Scientist: The target is a winged helix-turn-helix domain-containing protein from Acetobacteraceae: MPRLTFGQIQLDSETQILSTPRGSVRLAKNDFLVMQAIMRRNGRLASVSEIAEEVWQYPRNEPEFSSVAVRRSIKKLRGFMELTVGSQCAIRCERDCGYYLVDERREMTAVENVA

The starting nanobody, numbered sequentially along its chain, is: QVQLQESGGGLVQPGGSLRLSCAASGFTFSSYLAYWVRQAPEKGLEWVSTIFYSGDSTYYKDSVKGRFTVSRDNAKNTLYLQMNSLKPEDAAQYYCAKGKSVDGLGGGMPLNFDYRGQGTQVTVSS

The predicted pose of the binder on its target:
Amino acid sequence: MPRLTFGQIQLDSETQILSTPRGSVRLAKNDFLVMQAIMRRNGRLASVSEIAEEVWQYPRNEPEFSSVAVRRSIKKLRGFMELTVGSQCAIRCERDCGYYLVDERREMTAVENVA
Amino acid sequence: QVQLQESGGGLVQPGGSLRLSCAASGFTFSSYLAYWVRQAPEKGLEWVSTIFYSGDSTYYKDSVKGRFTVSRDNAKNTLYLQMNSLKPEDAAQYYCAKGKSVDGLGGGMPLNFDYRGQGTQVTVSS
């Protein structure tokens, strides 16, 4: 399936576009692969090593580099999602650095929009 | 050239219904999120509804849920908003908008979209 869906977000594998009710972005290759790894698990935990292997196709001989790169991508993804889906983080971190999606239903009642 | 043309507005009494249409041209309509937004006098632009690419997912501002239905016909490049049980607070100029996809996560703002048409006026009065 070329599109992954979790809650209010959708990721298209062909276009690399992450879509939410309030906006969309075409992800750079590594950010896309990070998000894809997390979305494939449909709310289950993705460890940093699992994400890194899917993004770079190998356990790097520099594990600290892989962890930093994954964390940087997650920070950017969280920033986008907080602005477009709501203030509660849809990507959570489990202690010792796995990541998983949560579907924390967000009311759009306090509409803050500018065009 | 991207064009969006709204129609279907008018004067209606409270509890009435209207169906808005938006004709899109100059771009591949099915490749973009589509939105309805509205602006009442002396108020900012307000998000009303979003519909995803194929029309499989729809989202609404809470105050219109259950009363408004967004739909799209990608073969006709047209976006619709069925508005039922209209209230005075729904009175506004309504615009359809095309989503913008910016490259990379550093550039995005919420509700990053284009609205280009003149809009269509919805008036709700006794």

Colleague: Every structure and every effect on binding here is computed rather than measured.

Scientist: Binder L33, in CDR1, rests against target S19. Is L33Q enhancing, neutral or detrimental for affinity?

Colleague: Detrimental, by prediction. The mutant has no reliable bound pose. Glutamine may be too polar and flexible to replace leucine's packing.

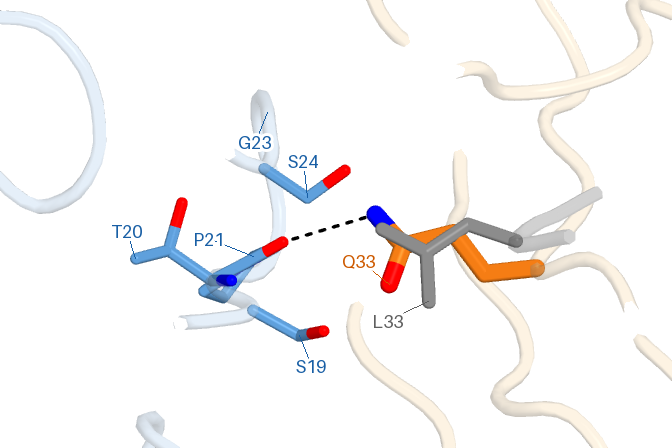
L33Q, with the old side chain gray, the new one orange, and target S19, T20, P21, G23 and S24 blue. The close-ups each come from a single predicted structure, whose polar contacts are dashed; a bond that most other predictions lack is treated as absent in the text.

Scientist: In CDR3, P110 lies against target L83. How does predicted affinity change with P110Y?

Colleague: It holds about steady, so proline stays. Tyrosine reaches target T84 as well as L83, but covering more of that helix apparently adds little.

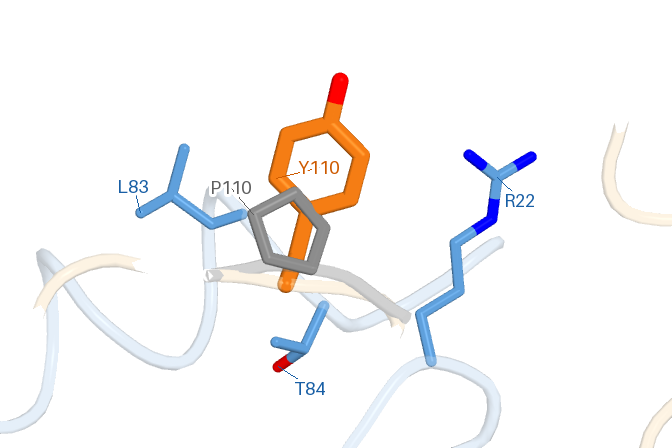
P110Y with target R22, L83 and T84.

Scientist: L33V/D103T changes the leucine on target S19 and a CDR3 aspartate salt-bridged to target R26. Should I expect binding to stay intact, or change?

Colleague: Expect a change for the worse. The binder can't be placed with confidence. Shorter reach at 33 or the missing charge at 103 could be responsible.

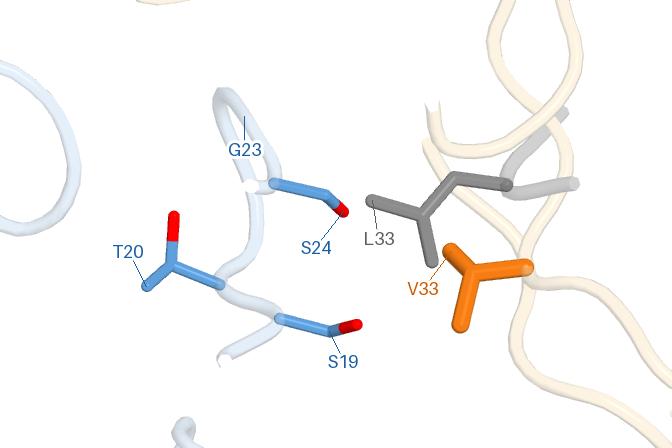
L33V with target S19, T20, G23 and S24.

Scientist: L111, in CDR3, shares a backbone hydrogen bond with target R22. How would you classify L111E?

Colleague: As detrimental to predicted affinity, with no dependable pose. Glutamate near arginine looks attractive, but a backbone bond doesn't mean the side chains can pair. Leucine's nonpolar surface may matter more.

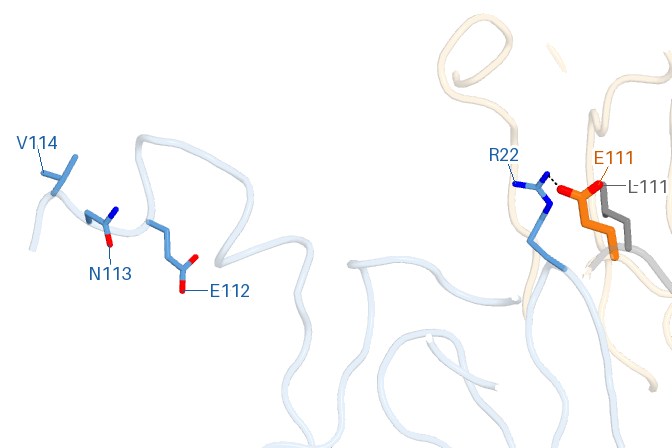
L111E with target R22, E112, N113 and V114.

Scientist: S101, also in CDR3, hydrogen-bonds to target S24. Describe the effect of S101I.

Colleague: Predicted affinity rises, making this the best design so far. Isoleucine packs against target I17, S24, V25 and R26. Elsewhere, binder F52 gains contact with target P21, while L111 loses its backbone bond. A branched hydrophobic side chain covering these strands is probably worth more than serine's hydrogen bond.

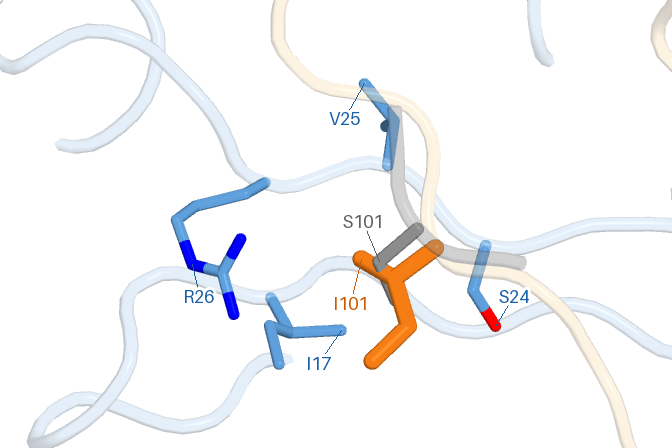
S101I with target I17, S24, V25 and R26.

Scientist: Next, on top of S101I, is Y35V/L105F. CDR1's Y35 grazes target T20 through G23, and CDR3's L105 nestles among target V25, L27, D31, K76, L77 and F80. Does binding stay intact, or change?

Colleague: It is predicted to change for the worse. Phenylalanine keeps leucine's partners, valine makes no lasting target contact, and binder F113 now meets target R22. Losing tyrosine's bulk or crowding the largely hydrophobic patch around 105 might explain it, but the swaps aren't separated.

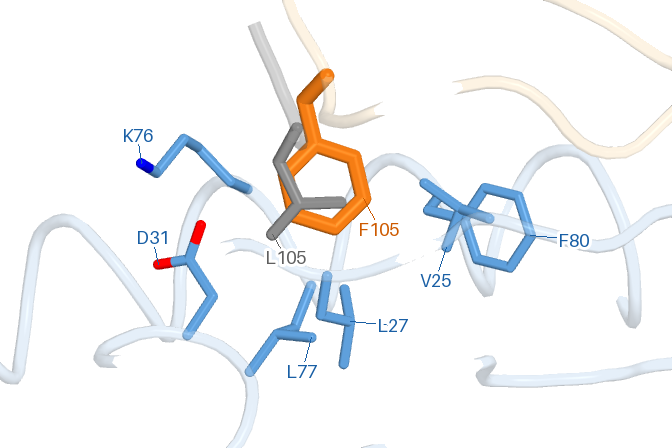
L105F with target V25, L27, D31, K76, L77 and F80.

Scientist: CDR2's T50 touches target P21 and hydrogen-bonds to its backbone, while binder L111 leans on target R22. Is T50R/L111F enhancing, neutral or detrimental?

Colleague: Strongly detrimental in the prediction, and no convincing complex forms. Both replacements are larger, so either could crowd that target loop. Arginine also brings positive charge near R22.

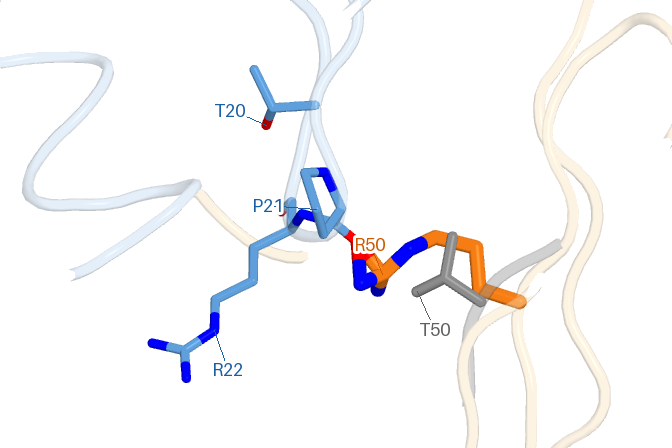
T50R with target T20, P21 and R22.

Scientist: Neither A34 in CDR1 nor M109 in CDR3 contacts the target consistently. What does A34M/M109G do to predicted affinity?

Colleague: It rises sharply, and both swaps join S101I in the best design so far. M34 still has no stable target contact, and G109 only brushes target L83 and T84. However, binder Y35 now packs against target R22 and hydrogen-bonds to the G23 backbone, and binder V102 settles onto target V25. Binder F52 loses target P21, Y53 loses target R3, and D103 loses its salt bridge.

The benefit therefore looks indirect. Glycine may let CDR3 bend differently, or methionine may support CDR1 from within. Neither can be credited alone.

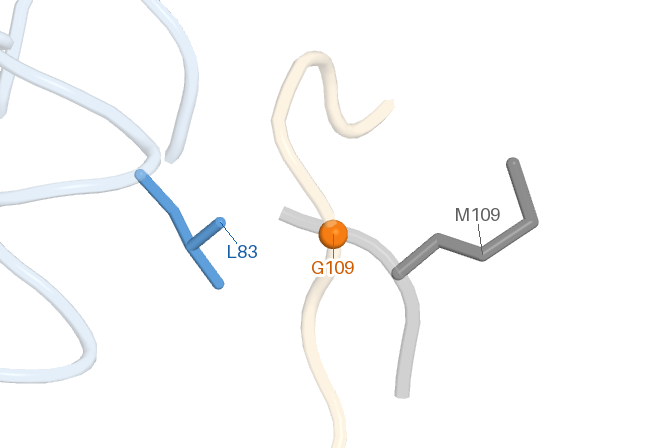
M109G with target L83.

Scientist: From that design, consider F52N/K100Q. CDR2's F52 covers target Q10, S19 and T20, and CDR3's K100 just reaches target S24. Should I expect binding to hold, or change?

Colleague: Expect it to become much worse, with no trustworthy pose. Removing a broad aromatic face from the target strands is a plausible cause, though K100Q may contribute.

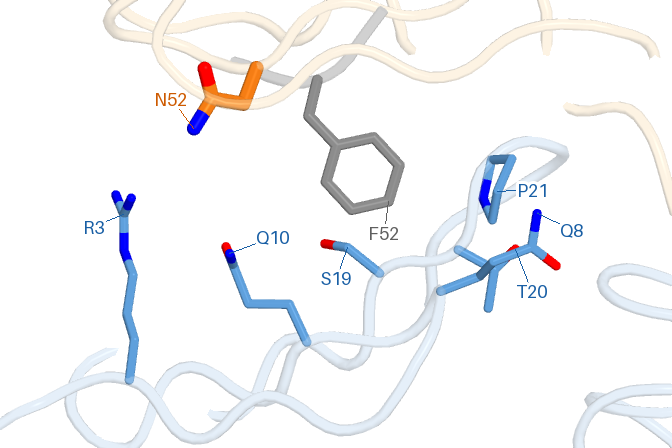
F52N with target R3, Q8, Q10, S19, T20 and P21.

Scientist: Binder L33 now sits on target G23, while Y35 lies against target R22 and hydrogen-bonds to the R22 and G23 backbone. Classify L33S/Y35Q.

Colleague: Highly detrimental to modelled affinity, and the pose shifts. S33 skims target S24, and Q35 bonds to the target P21 backbone. Binder Y53 trades target S19 for a hydrogen bond to D12, binder S54 bonds to target R3, D103 regains its salt bridge, and V102 leaves target V25. The new polar contacts seemingly can't replace the fit of the larger side chains.

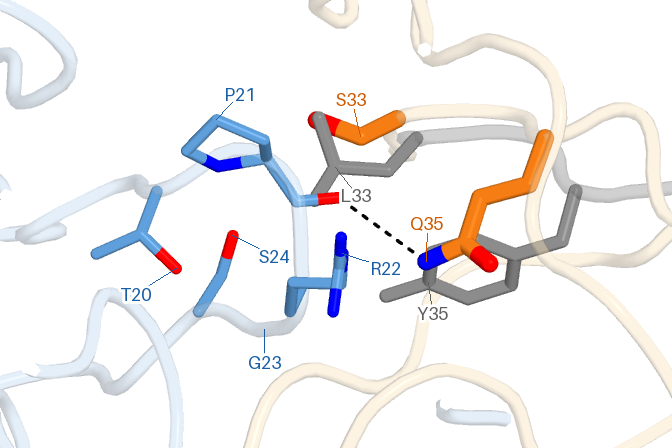
L33S/Y35Q with target T20, P21, R22, G23 and S24.

Scientist: S57, in CDR2, makes only glancing contact with target Q10. Describe the change with S57L.

Colleague: Predicted affinity falls. Leucine merely grazes target T5 and Q10, and D103's salt bridge returns. The contacts don't clearly explain the drop, though leucine may be left exposed in polar surroundings.

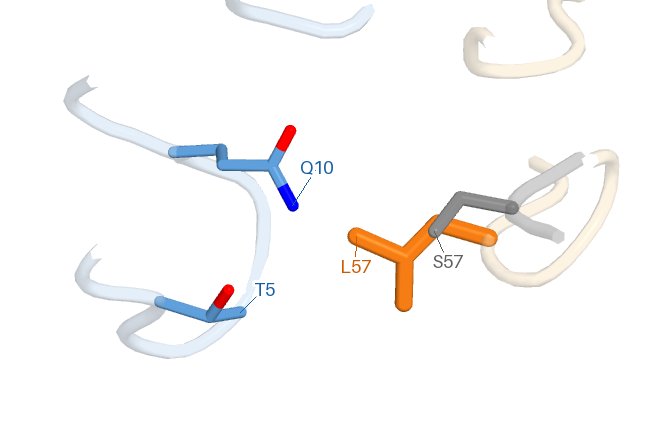
S57L with target T5 and Q10.

Scientist: Binder K100 has just that faint contact with target S24. Would K100H leave binding intact, or change it?

Colleague: The prediction is a change for the worse. Histidine touches S24 just as lightly, so the contacts offer no explanation.

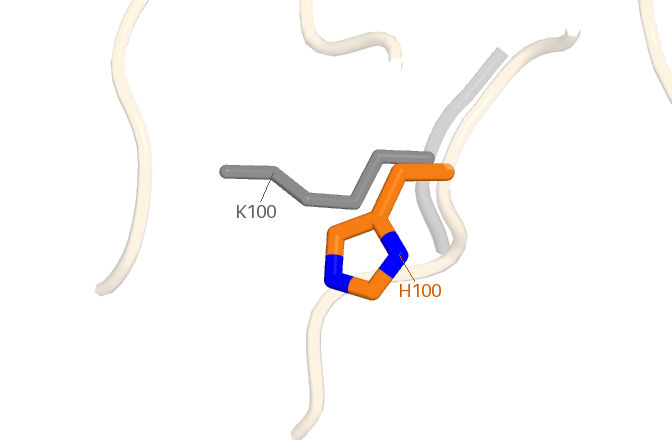
K100H, with no target residue near enough to be drawn.

Scientist: T50W/S57L replaces the threonine bonded to target P21's backbone and the serine beside target Q10. Enhancing, neutral or detrimental?

Colleague: Severely detrimental to computed affinity, leaving the pose uncertain. S57L is unfavorable alone, but the larger drop suggests that tryptophan adds harm. Like arginine, it is probably too big for the space beside P21.

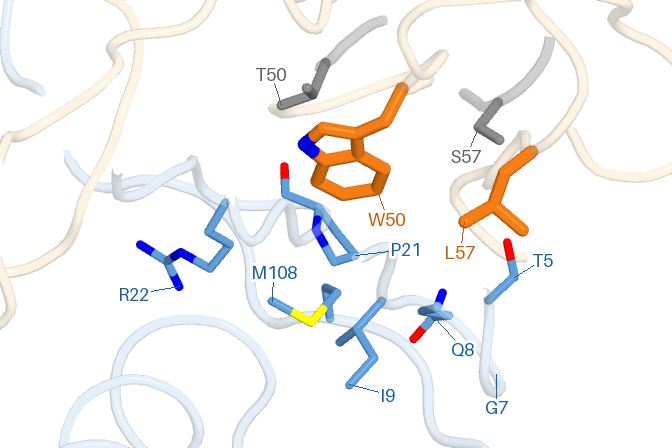
T50W/S57L with target residues including T5, Q8, P21 and R22.

Scientist: In CDR3, G109 brushes target L83 and T84. Binder N112 lies against target G23 and hydrogen-bonds to the R22 backbone through both its backbone and its side chain. How does predicted affinity respond to G109V/N112D?

Colleague: It falls steeply. Neither new residue keeps a steady hold on the target, and Y35 loses its R22 packing and G23 bond. Binder Y53 and I101 do gain contact with target R3 and S24, respectively. Valine may restrict a turn that glycine allows, and aspartate's side chain can't donate a hydrogen bond as asparagine's does. Either could unseat the loop.

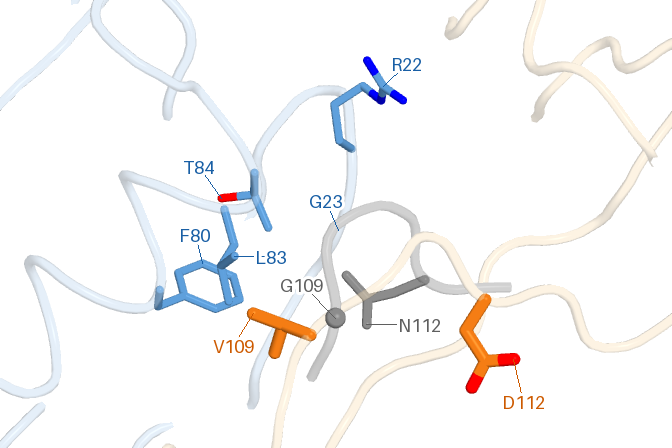
G109V/N112D with target R22, G23, F80, L83 and T84.

Scientist: N112S changes only that asparagine on target R22 and G23. Should I expect binding to stay intact, or change?

Colleague: Expect it to worsen. Serine scarcely reaches R22, and binder V102 slips off target V25, although D103's salt bridge returns. Serine is probably too short, so this position seems to need both reach and a hydrogen-bond donor.

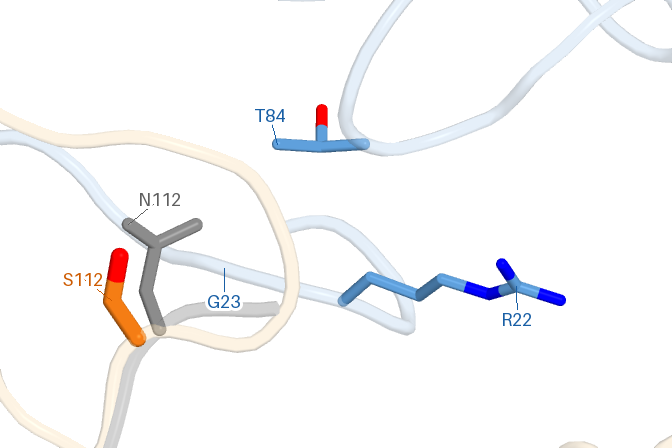
N112S with target R22, G23 and T84.

Scientist: Which design ranks highest overall?

Colleague: A34M/S101I/M109G, predicted to bind far better than the start, with a confidently modelled interface: QVQLQESGGGLVQPGGSLRLSCAASGFTFSSYLMYWVRQAPEKGLEWVSTIFYSGDSTYYKDSVKGRFTVSRDNAKNTLYLQMNSLKPEDAAQYYCAKGKIVDGLGGGGPLNFDYRGQGTQVTVSS

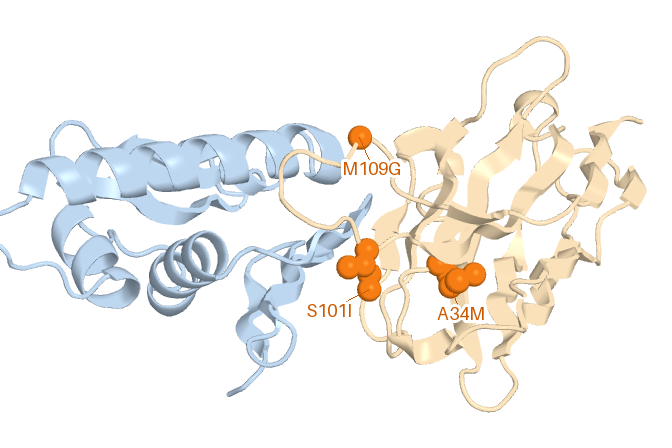
The final complex, with the target pale blue, the binder pale orange, and the side chains changed by A34M/S101I/M109G as orange spheres.

Scientist: So what does this target want from a binder?

Colleague: The predictions favor close packing and backbone hydrogen bonds along its strands and loop from I17 to R26. On the binder, that means aromatic F52, Y53 and Y59 around target Q8, Q10 and S19 to P21, and a small hydrogen-bonding T50 at P21. Leucines at 33 and 111 pack against target G23 and R22, while binder Y35 and N112 bond to the backbone there.

They also favor hydrophobic I101 against target I17, backbone pairing of binder V102 and G104 with target R26, and L105 in the patch around target L77 and F80. Binder M34 and G109 are favored as a pair, probably for shaping the loops.

They disfavor glutamine at 33, leucine at 57, histidine at 100, glutamate at 111 and serine at 112. Paired swaps also argue, less directly, against bulk at 50 and against removing the aromatic rings at 35 and 52. The salt bridge from D103 to target R26 appears dispensable, since the top design lacks it and several lower-ranked mutants have it.